Student: The target is a SOUL heme-binding protein from vascular plants, possibly one domain of it: MGMVLGKISVETPKYELVRKEDGFEVRDYAPRIIAEVSYDPAEMRSGRDGGFSILADYIGALGKPKNEPAQKIAMTAPVITKQSSSGGAIANAPVIESKSDGRVTMQFVLPSGLTMESIPRPMDERVRVIPLPQQKFGVLGFTGVAGDDLVKNKVELLRKNLAAAGYQVAGDYILARYNPPWTPGFLRTNEVMLPLE

The starting design is this nanobody: QVQLQESGGGLVQAGGSLRLSCAASGRTSRLDFMGWFRQAPGKEREFVTAIGWKIDLANYADSVKGRFTISRDNAKNTAYLQMNSLKPEDTAVYYCAGGRIDLDTGEGEYDYWGQGTQVTVSS

Computed backbone of the complex, before any changes:
């Protein structure tokens, strides 16, 4: 069964460690394939399918895989989330009802042995399979529940450390969660990652 | 809204085995995962293992890896903890716990707790 992340129980994305400092790493991630879904968190709280469950259905973690031709796909770590709109720009306080663009994108990195030709087609139209190119990231790890305030603070710290080291950030951060959802907060491993130019 | 009841605790010699059960009742549709914590005298409660109710994925504390196995029987709303190769340091009150996964973040919280069952491992 699954293990605590960092103990090599499941595959993780391959990268070359470019630089390791107190307070961040720079990693050059190899090309990889992801399965992703975008969703509105408010709709998910009403009892609709969540991003995690949609992707778990695709790979067959919940039983019969929702892909064609039917094929179970091994779970990997981490589970990645990103905001759909840069900066999470929500309308100002006077117009609160315009908070509709807080959409989240969740991604599973697929096992490295799969190719775009061998990956089974998603049966759920919400799931997209996308090849991602080689990409350098600045990375900052942290423990605990990755709530919005903690994540924001870690991203700010990472931006500061990368700038001081002379790196240019190329886009919005991503959040990588390495543990199953039922892992107690103090045992969790999380990373914020900023793409570098 | 969900009630959890442990059973199967007891006294066992080191090297022995025990199987704990945790039966869930009430609004079990709100139960996305179940697991086990333990608390030895004078120590803080610690995570042992948990498993998803729908997702066939479990994780284990390092101290029990390879010796303990969690499983579930969804038809009976019951989770099981098979404890093998028991050591005196496994002596503790074992608590069943469970909760919901926040669909926005994919994070779970342990909202429901059992009353605990004593496991004592003698040398």
């Amino acid at each position: 069964m699954g293990m605590v992340l960092g103990k090599i129980s499941v595959e993780t994305p391959k990268y070359e460690l470019v630089r390791k400092e107190d307070g961040f790493e720079v990693r050059d991630y190899a090309p990889r394939i992801i399965a992703e879904v975008s969703y509105d968190p408010a709709e998910m709280r009403s009892g609709r399918d969540g991003g995690f469950s949609i992707l778990a259905d695709y790979i067959g973690a919940l039983g019969k895989p929702k892909n064609e031709p039917a094929q179970k796909i091994a779970m990997t770590a981490p589970v990645i989330t990103k905001q759909s709109s840069s900066g999470g720009a929500i309308a100002n306080a006077p117009v609160i009802e315009s908070k509709s663009d807080g959409r989240v994108t969740m991604q599973f990195v697929l096992p490295s042995g799969l190719t775009m030709e061998s990956i089974p087609r998603p049966m759920d139209e919400r799931v997209r399979v996308i090849p991602l190119p080689q990409q350098k990231f600045g990375v900052l790890g942290f423990t605990g529940v990755a709530g919005d305030d903690l994540v924001k603070n870690k991203v700010e710290l990472l931006r500061k450390n990368l700038a001081a080291a002379g790196y240019q950030v190329a886009g919005d951060y991503i959040l990588a969660r390495y543990n199953p959802p039922w892992t107690p907060g103090f045992l969790r491993t999380n990373e914020v990652m900023l793409p570098l130019e | 809204q969900v009630q959890l009841q442990e059973s199967g605790g007891g006294l066992v010699q080191a090297g022995g085995s025990l199987r704990l059960s945790c039966a869930a009742s009430g609004r079990t549709s709100r139960l996305d995962f179940m697991g086990w914590f333990r608390q030895a005298p004078g120590k803080e409660r610690e995570f042992v293992t948990a498993i998803g109710w729908k997702i066939d994925l479990a994780n284990y504390a390092d101290s029990v890896k390879g010796r303990f196995t969690i499983s579930r029987d969804n038809a009976k709303n019951t989770a099981y903890l098979q404890m093998n190769s028991l050591k005196p340091e496994d002596t503790a009150v074992y608590y069943c716990a469970g909760g919901r996964i926040d669909l926005d973040t994919g994070e779970g919280e342990y909202d429901y707790w059992g009353q605990g069952t004593q496991v004592t491992v003698s040398s």

How does it sit on the target?

Tutor: Read every pose and binding effect here as a prediction from computed structures, not a measurement. Numbering runs sequentially along each chain, with no antibody scheme.

The binder gathers around the target loop from P180 to P184. Binder F33, A50, L57, I101 and Y110 surround target W182, while framework residues F37 and F47 rest against target P184. In CDR2, I55 meets target F52 and L62. In CDR3, D104 forms a salt bridge with target R45, and E107 pairs with target R177 and R188. Each candidate is built on and compared with the parent sequence, meaning the best design so far.

Student: How's predicted binding affected by G52N with L103F?

Tutor: Negatively, by a large margin. In the parent sequence, G52 of CDR2 grazes target W182, and L103 of CDR3 brushes target Y39, R48, G50 and G51. The candidate has no reliable pose. Both substitutions add bulk, so crowding is plausible, but their effects aren't separated here.

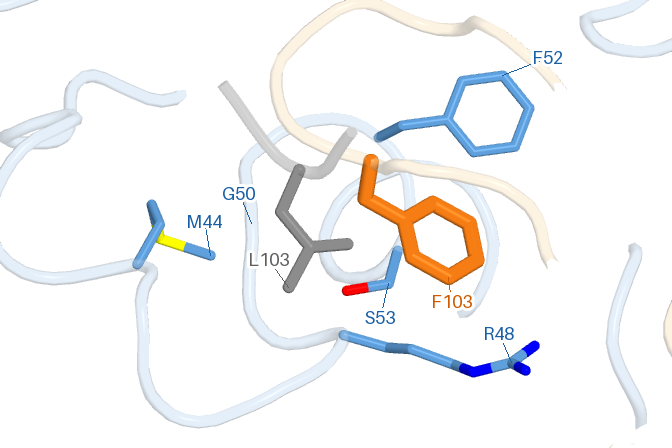
L103F beside target R48, G50, F52 and S53, with the old side chain in gray, the new one in orange and target residues in blue. Here and below, any dashes link polar atoms that lie close in one sampled model; only those that persist from model to model count as bonds in the text.

Student: Up, down or flat: where does G52E alone send modelled binding?

Tutor: Far down. The glancing contact between glycine and target W182 gives way to an uncertain binding arrangement. Glycine has no side chain, and there may be no room for glutamate beside the tryptophan ring.

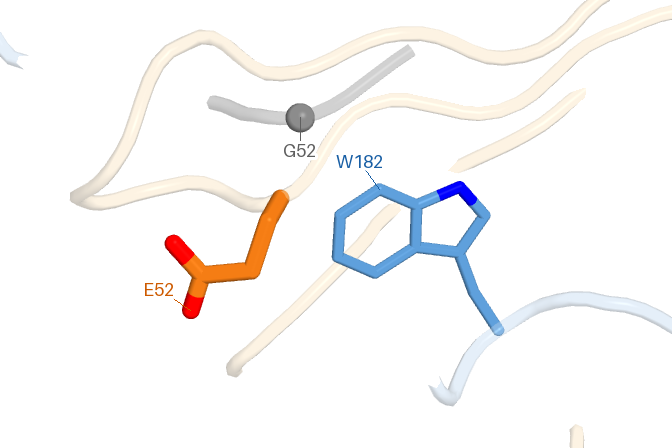
Binder G52E next to target W182.

Student: Does Y110V give better predicted affinity than the parent sequence has?

Tutor: No, poorer affinity. Y110 in CDR3 lies against target W182 and hydrogen bonds to its backbone. Valine has neither the ring nor the hydroxyl, so it probably gives up both interactions, though the candidate can't be placed with confidence.

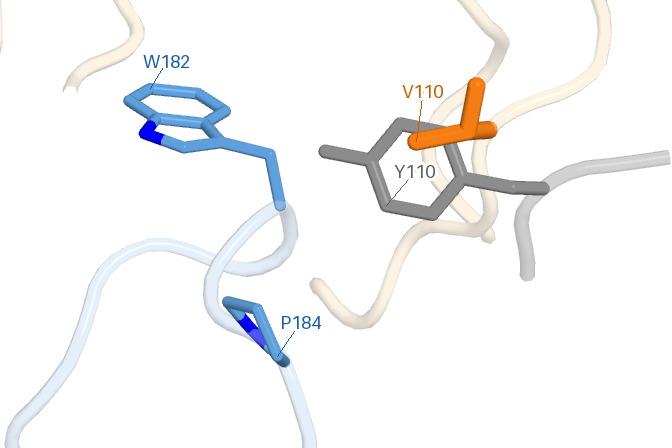
Binder Y110V with target W182 and P184.

Student: Should G52L with K54L be considered a downgrade?

Tutor: Yes, a predicted downgrade. These CDR2 positions make only light contact in the parent sequence, G52 with target W182 and K54 with target A61 and L62. Leucines might seem suited to such nonpolar neighbors, yet no dependable pose emerges. Bulk at binder position 52 is again a suspect, although K54L may contribute.

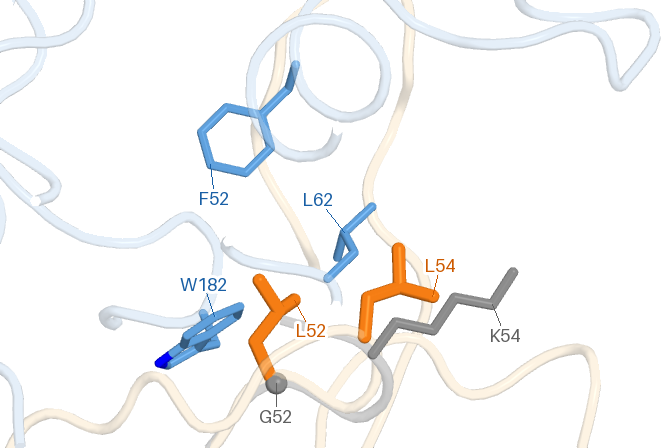
K54L and G52L laid onto the parent sequence's pose, near target F52, L62 and W182.

Student: How's binding affected by D56M?

Tutor: It isn't, really, in the prediction. Aspartate and methionine both just skim target A61, which suggests this CDR2 side chain contributes little to the interface. The substitution isn't carried forward.

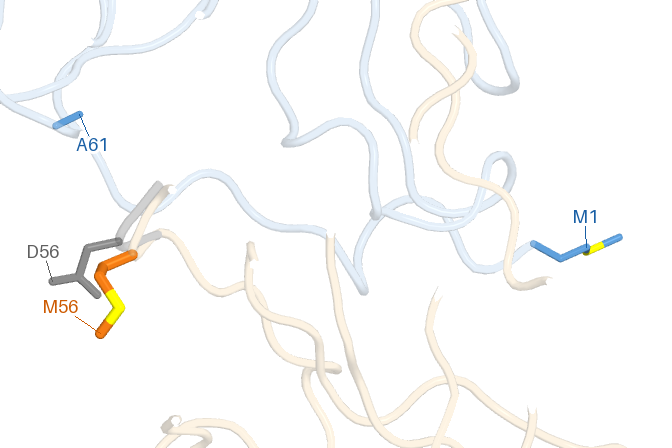
Binder D56M near target M1 and A61.

Student: Up, down or flat for E107S with Y110F?

Tutor: Predicted binding goes down. Binder E107 normally touches target V145 and forms salt bridges with R177 and R188, which a short, neutral serine cannot make. Phenylalanine keeps the ring of binder Y110 but lacks the hydroxyl that bonds to target W182. With the new pose unresolved, either loss could be responsible.

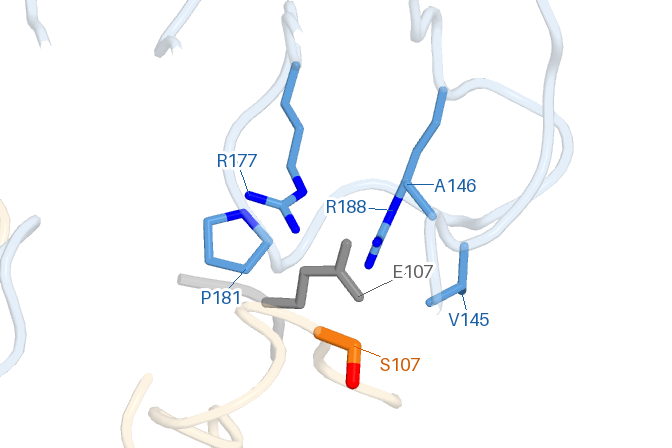
Binder E107S among target V145, R177, P181 and R188.

Student: Does G52E with G106Y improve on the parent sequence's affinity?

Tutor: No, the expected affinity is poorer. Binder G52 sits lightly against target W182, and G106 in CDR3 against target P181. Large side chains could crowd that loop. The setback is smaller than with G52E alone, but there is no trustworthy pose to explain why.

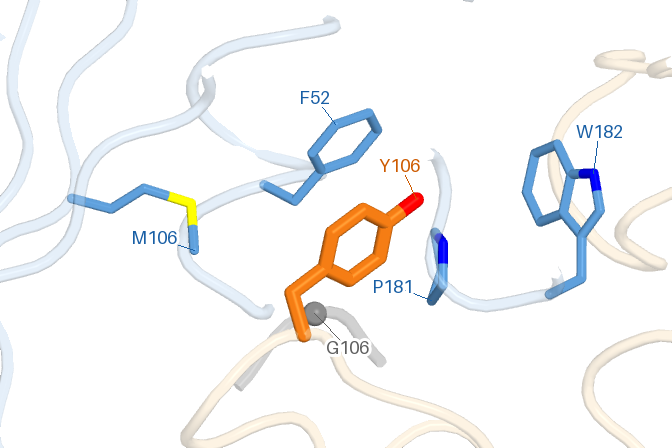
Binder G106Y near target F52, M106, P181 and W182.

Student: Would G52I count as a downgrade?

Tutor: Yes, a computed downgrade. Where glycine grazes target W182, the isoleucine candidate has no settled position. Polar, acidic and hydrophobic replacements all appear in poorer candidates, so the likely requirement is glycine's small size or backbone freedom.

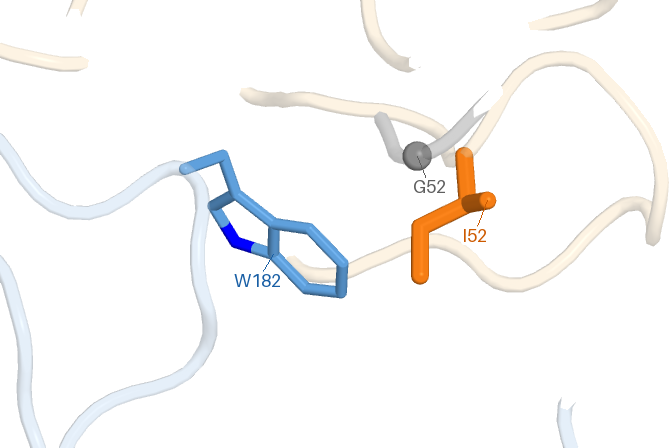
Binder G52I beside target W182.

Student: How's modelled binding affected by I101Q?

Tutor: Negatively. I101 in CDR3 nestles against the rings of target P181 and W182. Glutamine brings a polar amide to that largely nonpolar surface, probably a poorer match, though its own contacts are uncertain.

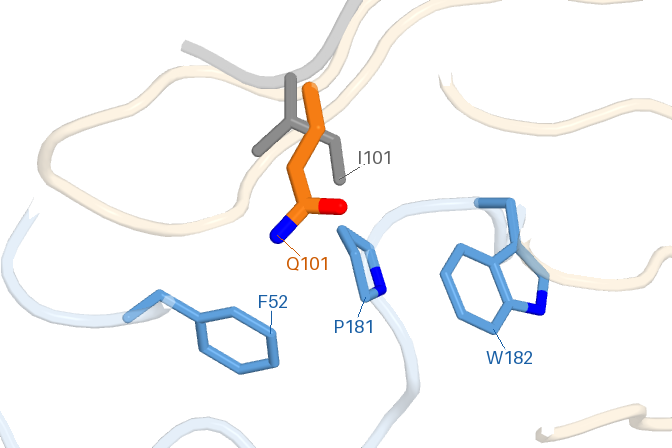
Binder I101Q with target F52, P181 and W182.

Student: Up, down or flat: what is G108R expected to do to binding?

Tutor: Down. The backbone of G108 in CDR3 hydrogen bonds to the backbone of target P181 and also to target R188. Such a close approach may leave no space for a side chain, and arginine also brings positive charge near R188. No convincing pose results, and the starting design remains the parent sequence.

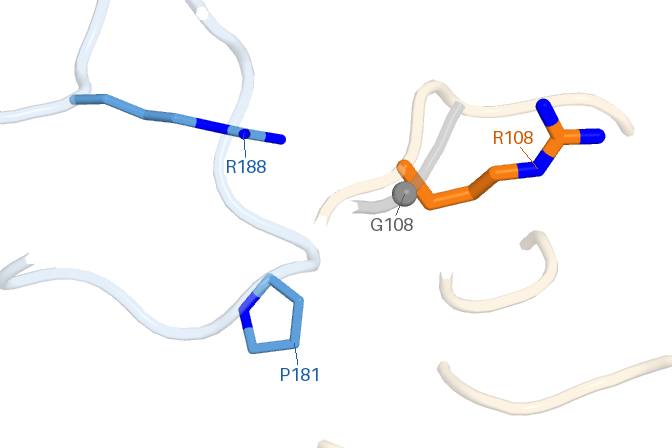
Binder G108R beside target P181 and R188.

Student: Does L103D with E109D give better affinity than the parent sequence has?

Tutor: Yes, far better predicted affinity. Where leucine only brushes the target, binder D103 fits against target G50 and S53. It hydrogen bonds to both their backbones and to the S53 side chain, while its own backbone bonds to those of target G51 and F52. This is the start of a helix, where exposed backbone NH groups suit aspartate well.

Binder position 109 goes from no steady contact to a faint one with target R188. The pose shifts too: binder K54, I101 and T105 gain packing with target L62, F52 and R177 respectively, while binder N59 loses it with P180, and I101 with W182. The contacts point toward D103, but neither substitution is isolated. Both enter the parent sequence.

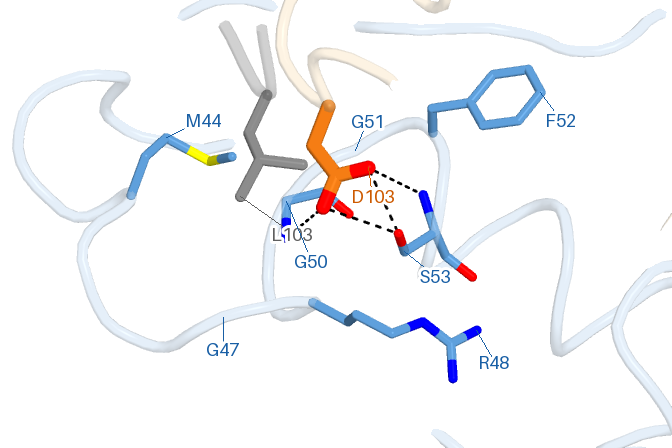
Binder L103D beside target R48, G50, G51, F52 and S53.

Student: Is I51V with G106M a downgrade from that new parent sequence?

Tutor: Yes, a large predicted downgrade. Binder position 51 grazes target W182 either way, and the new methionine only skims target R177, P181 and R188. Elsewhere, binder I101 trades target F52 for W182, I55 loses W182, and D103 loses its backbone bond to target G51, although E107 gains target V145. Methionine may disturb the shape of CDR3, but I51V could share the blame.

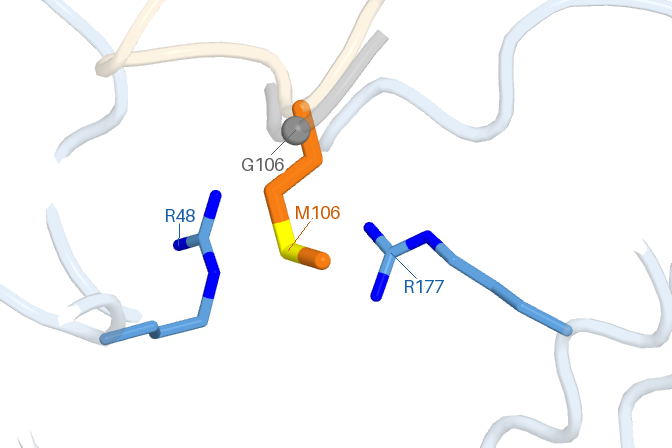
G106M near target R48 and R177, with the old binder laid onto the new pose.

Student: How's predicted binding affected by D109R with Y110F?

Tutor: Very negatively. Binder F110 still leans on target W182 but loses the hydrogen bond. Binder R109 finds no steady partner, and target R188, which the aspartate approaches, might repel it. The pose moves, separating binder F37, I55 and I101 from target P184, W182 and F52 respectively. New packing of binder N59 with P180 and E107 with V145 apparently doesn't compensate.

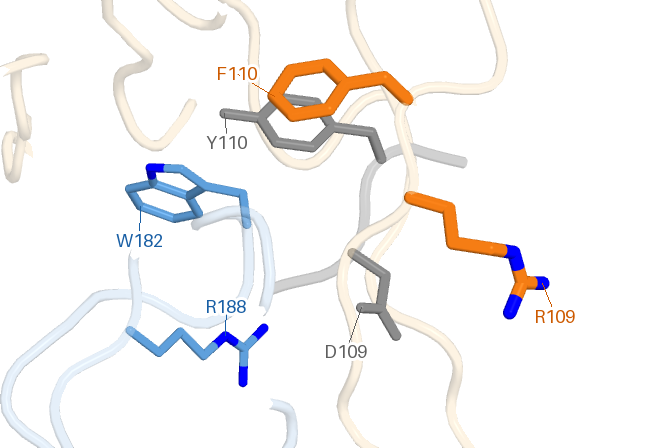
Binder Y110F and D109R with target W182 and R188.

Student: Up, down or flat for I101L with Y110F?

Tutor: Sharply down, as modelled. In the parent sequence, I101 fits against target F52 and P181, and Y110 bonds to target W182. The candidate's placement is unreliable. Leucine's different branching may spoil the fit, or the missing hydroxyl may matter. Every candidate with Y110F fares worse, but each carries another substitution too.

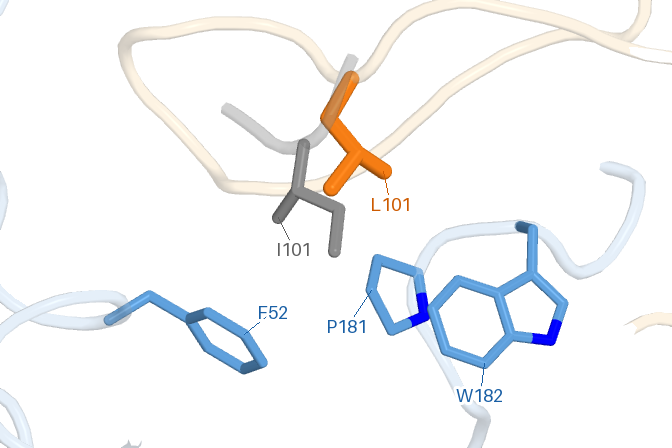
Binder I101L among target F52, P181 and W182.

Student: Does R100I with G108L bring better affinity?

Tutor: No, much poorer predicted affinity. R100 in CDR3 only brushes target G47 and R48, whereas binder G108 makes those backbone bonds to target P181 and R188. There is no credible new pose to inspect. Together with G108R, this fits a need for glycine at 108, although the part played by R100I is unknown.

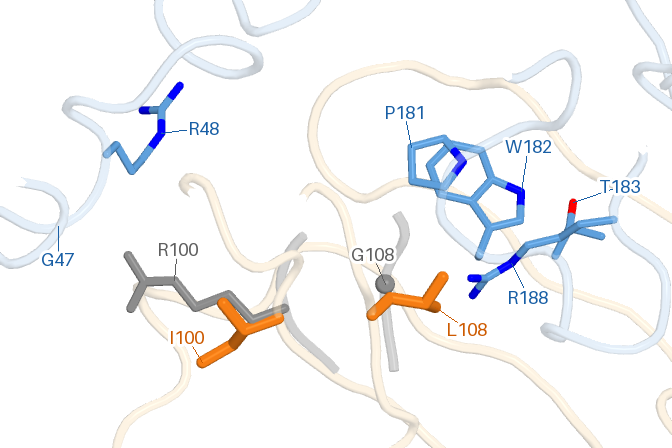
G108L and R100I laid onto the parent sequence's pose, near target G47, R48, P181 and R188.

Student: Should we consider N59E with D102Y a downgrade?

Tutor: Yes, the prediction is a downgrade. N59 in CDR2 hydrogen bonds to target W182 and T183; glutamate bonds to target N179 and T183 instead, and rests against P180 and T183. In CDR3, D102 grazes target F52, while tyrosine finds no lasting contact.

As the pose shifts, binder L57 gains a backbone bond to target W182, but I55 loses W182, I101 loses F52, and D103 loses its backbone bond to target G51. Those losses may outweigh the gains, whichever substitution causes them.

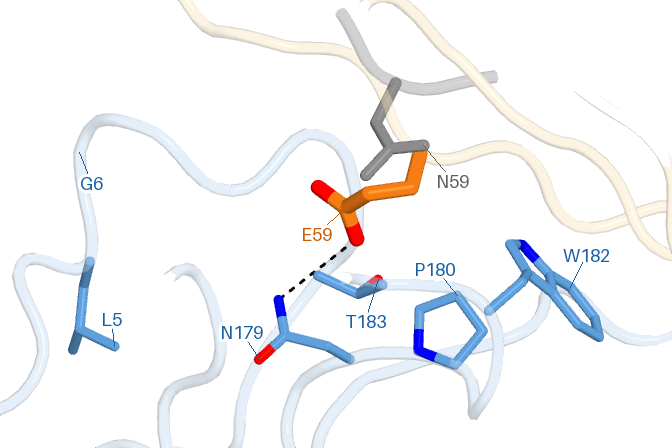
Binder N59E near target N179, P180, W182 and T183.

Student: How's binding affected by L57A?

Tutor: Positively, with a large predicted gain. L57 in CDR2 contacts target I8 and W182, while alanine keeps only W182. Binder N59 also loses its hydrogen bond to target T183. These losses don't explain the improvement, though a smaller side chain might let CDR2 settle more easily beside the tryptophan. L57A joins the parent sequence.

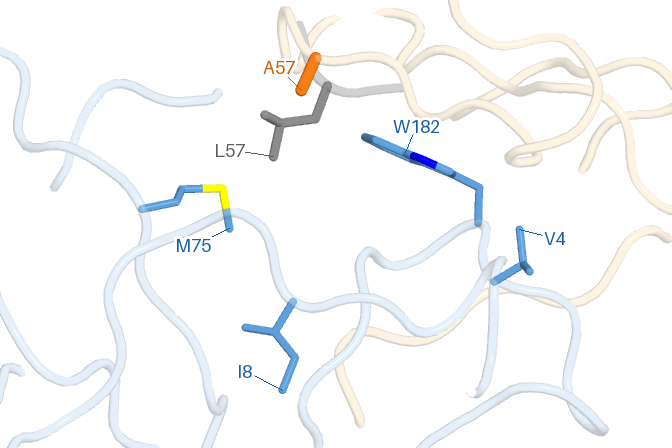
Binder L57A with target V4, I8, M75 and W182.

Student: Which design comes out best overall?

Tutor: The one carrying L57A, L103D and E109D, which has a confidently modelled interface and is predicted to bind far better than the start. Its sequence is: QVQLQESGGGLVQAGGSLRLSCAASGRTSRLDFMGWFRQAPGKEREFVTAIGWKIDAANYADSVKGRFTISRDNAKNTAYLQMNSLKPEDTAVYYCAGGRIDDDTGEGDYDYWGQGTQVTVSS

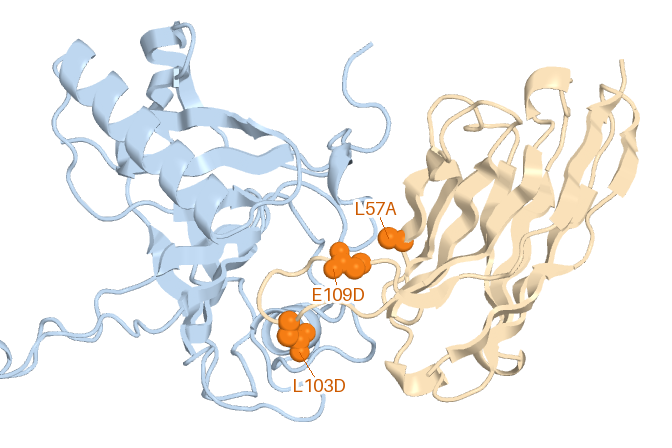
The final complex, with the target in pale blue, the binder in pale orange and the side chains of L57A, L103D and E109D as orange spheres.

Student: So what does this target want from a binder?

Tutor: The predictions favor a close, mostly nonpolar enclosure for target W182, made from binder F33, A50, I55, A57 and Y110, with hydrogen bonds from N59 and Y110. Alanine is preferred to leucine at 57. Aromatic F37 and F47 cover target P184, and hydrophobic I101 spans target F52 and P181.

They also favor an acidic CDR3. Binder D103 meets the helix start around target G50 to S53 and, along with D32 of CDR1, pairs with target R48. Binder D104 pairs with target R45, E107 with R177 and R188, and D109 with R188.

Finally, they favor keeping glycine at binder positions 52 and 108 and, less certainly, 106. They argue against valine at 110 or glutamine at 101. On the weaker evidence of paired substitutions, they also discourage removing the Y110 hydroxyl, neutralizing E107 or putting a positive charge at 109.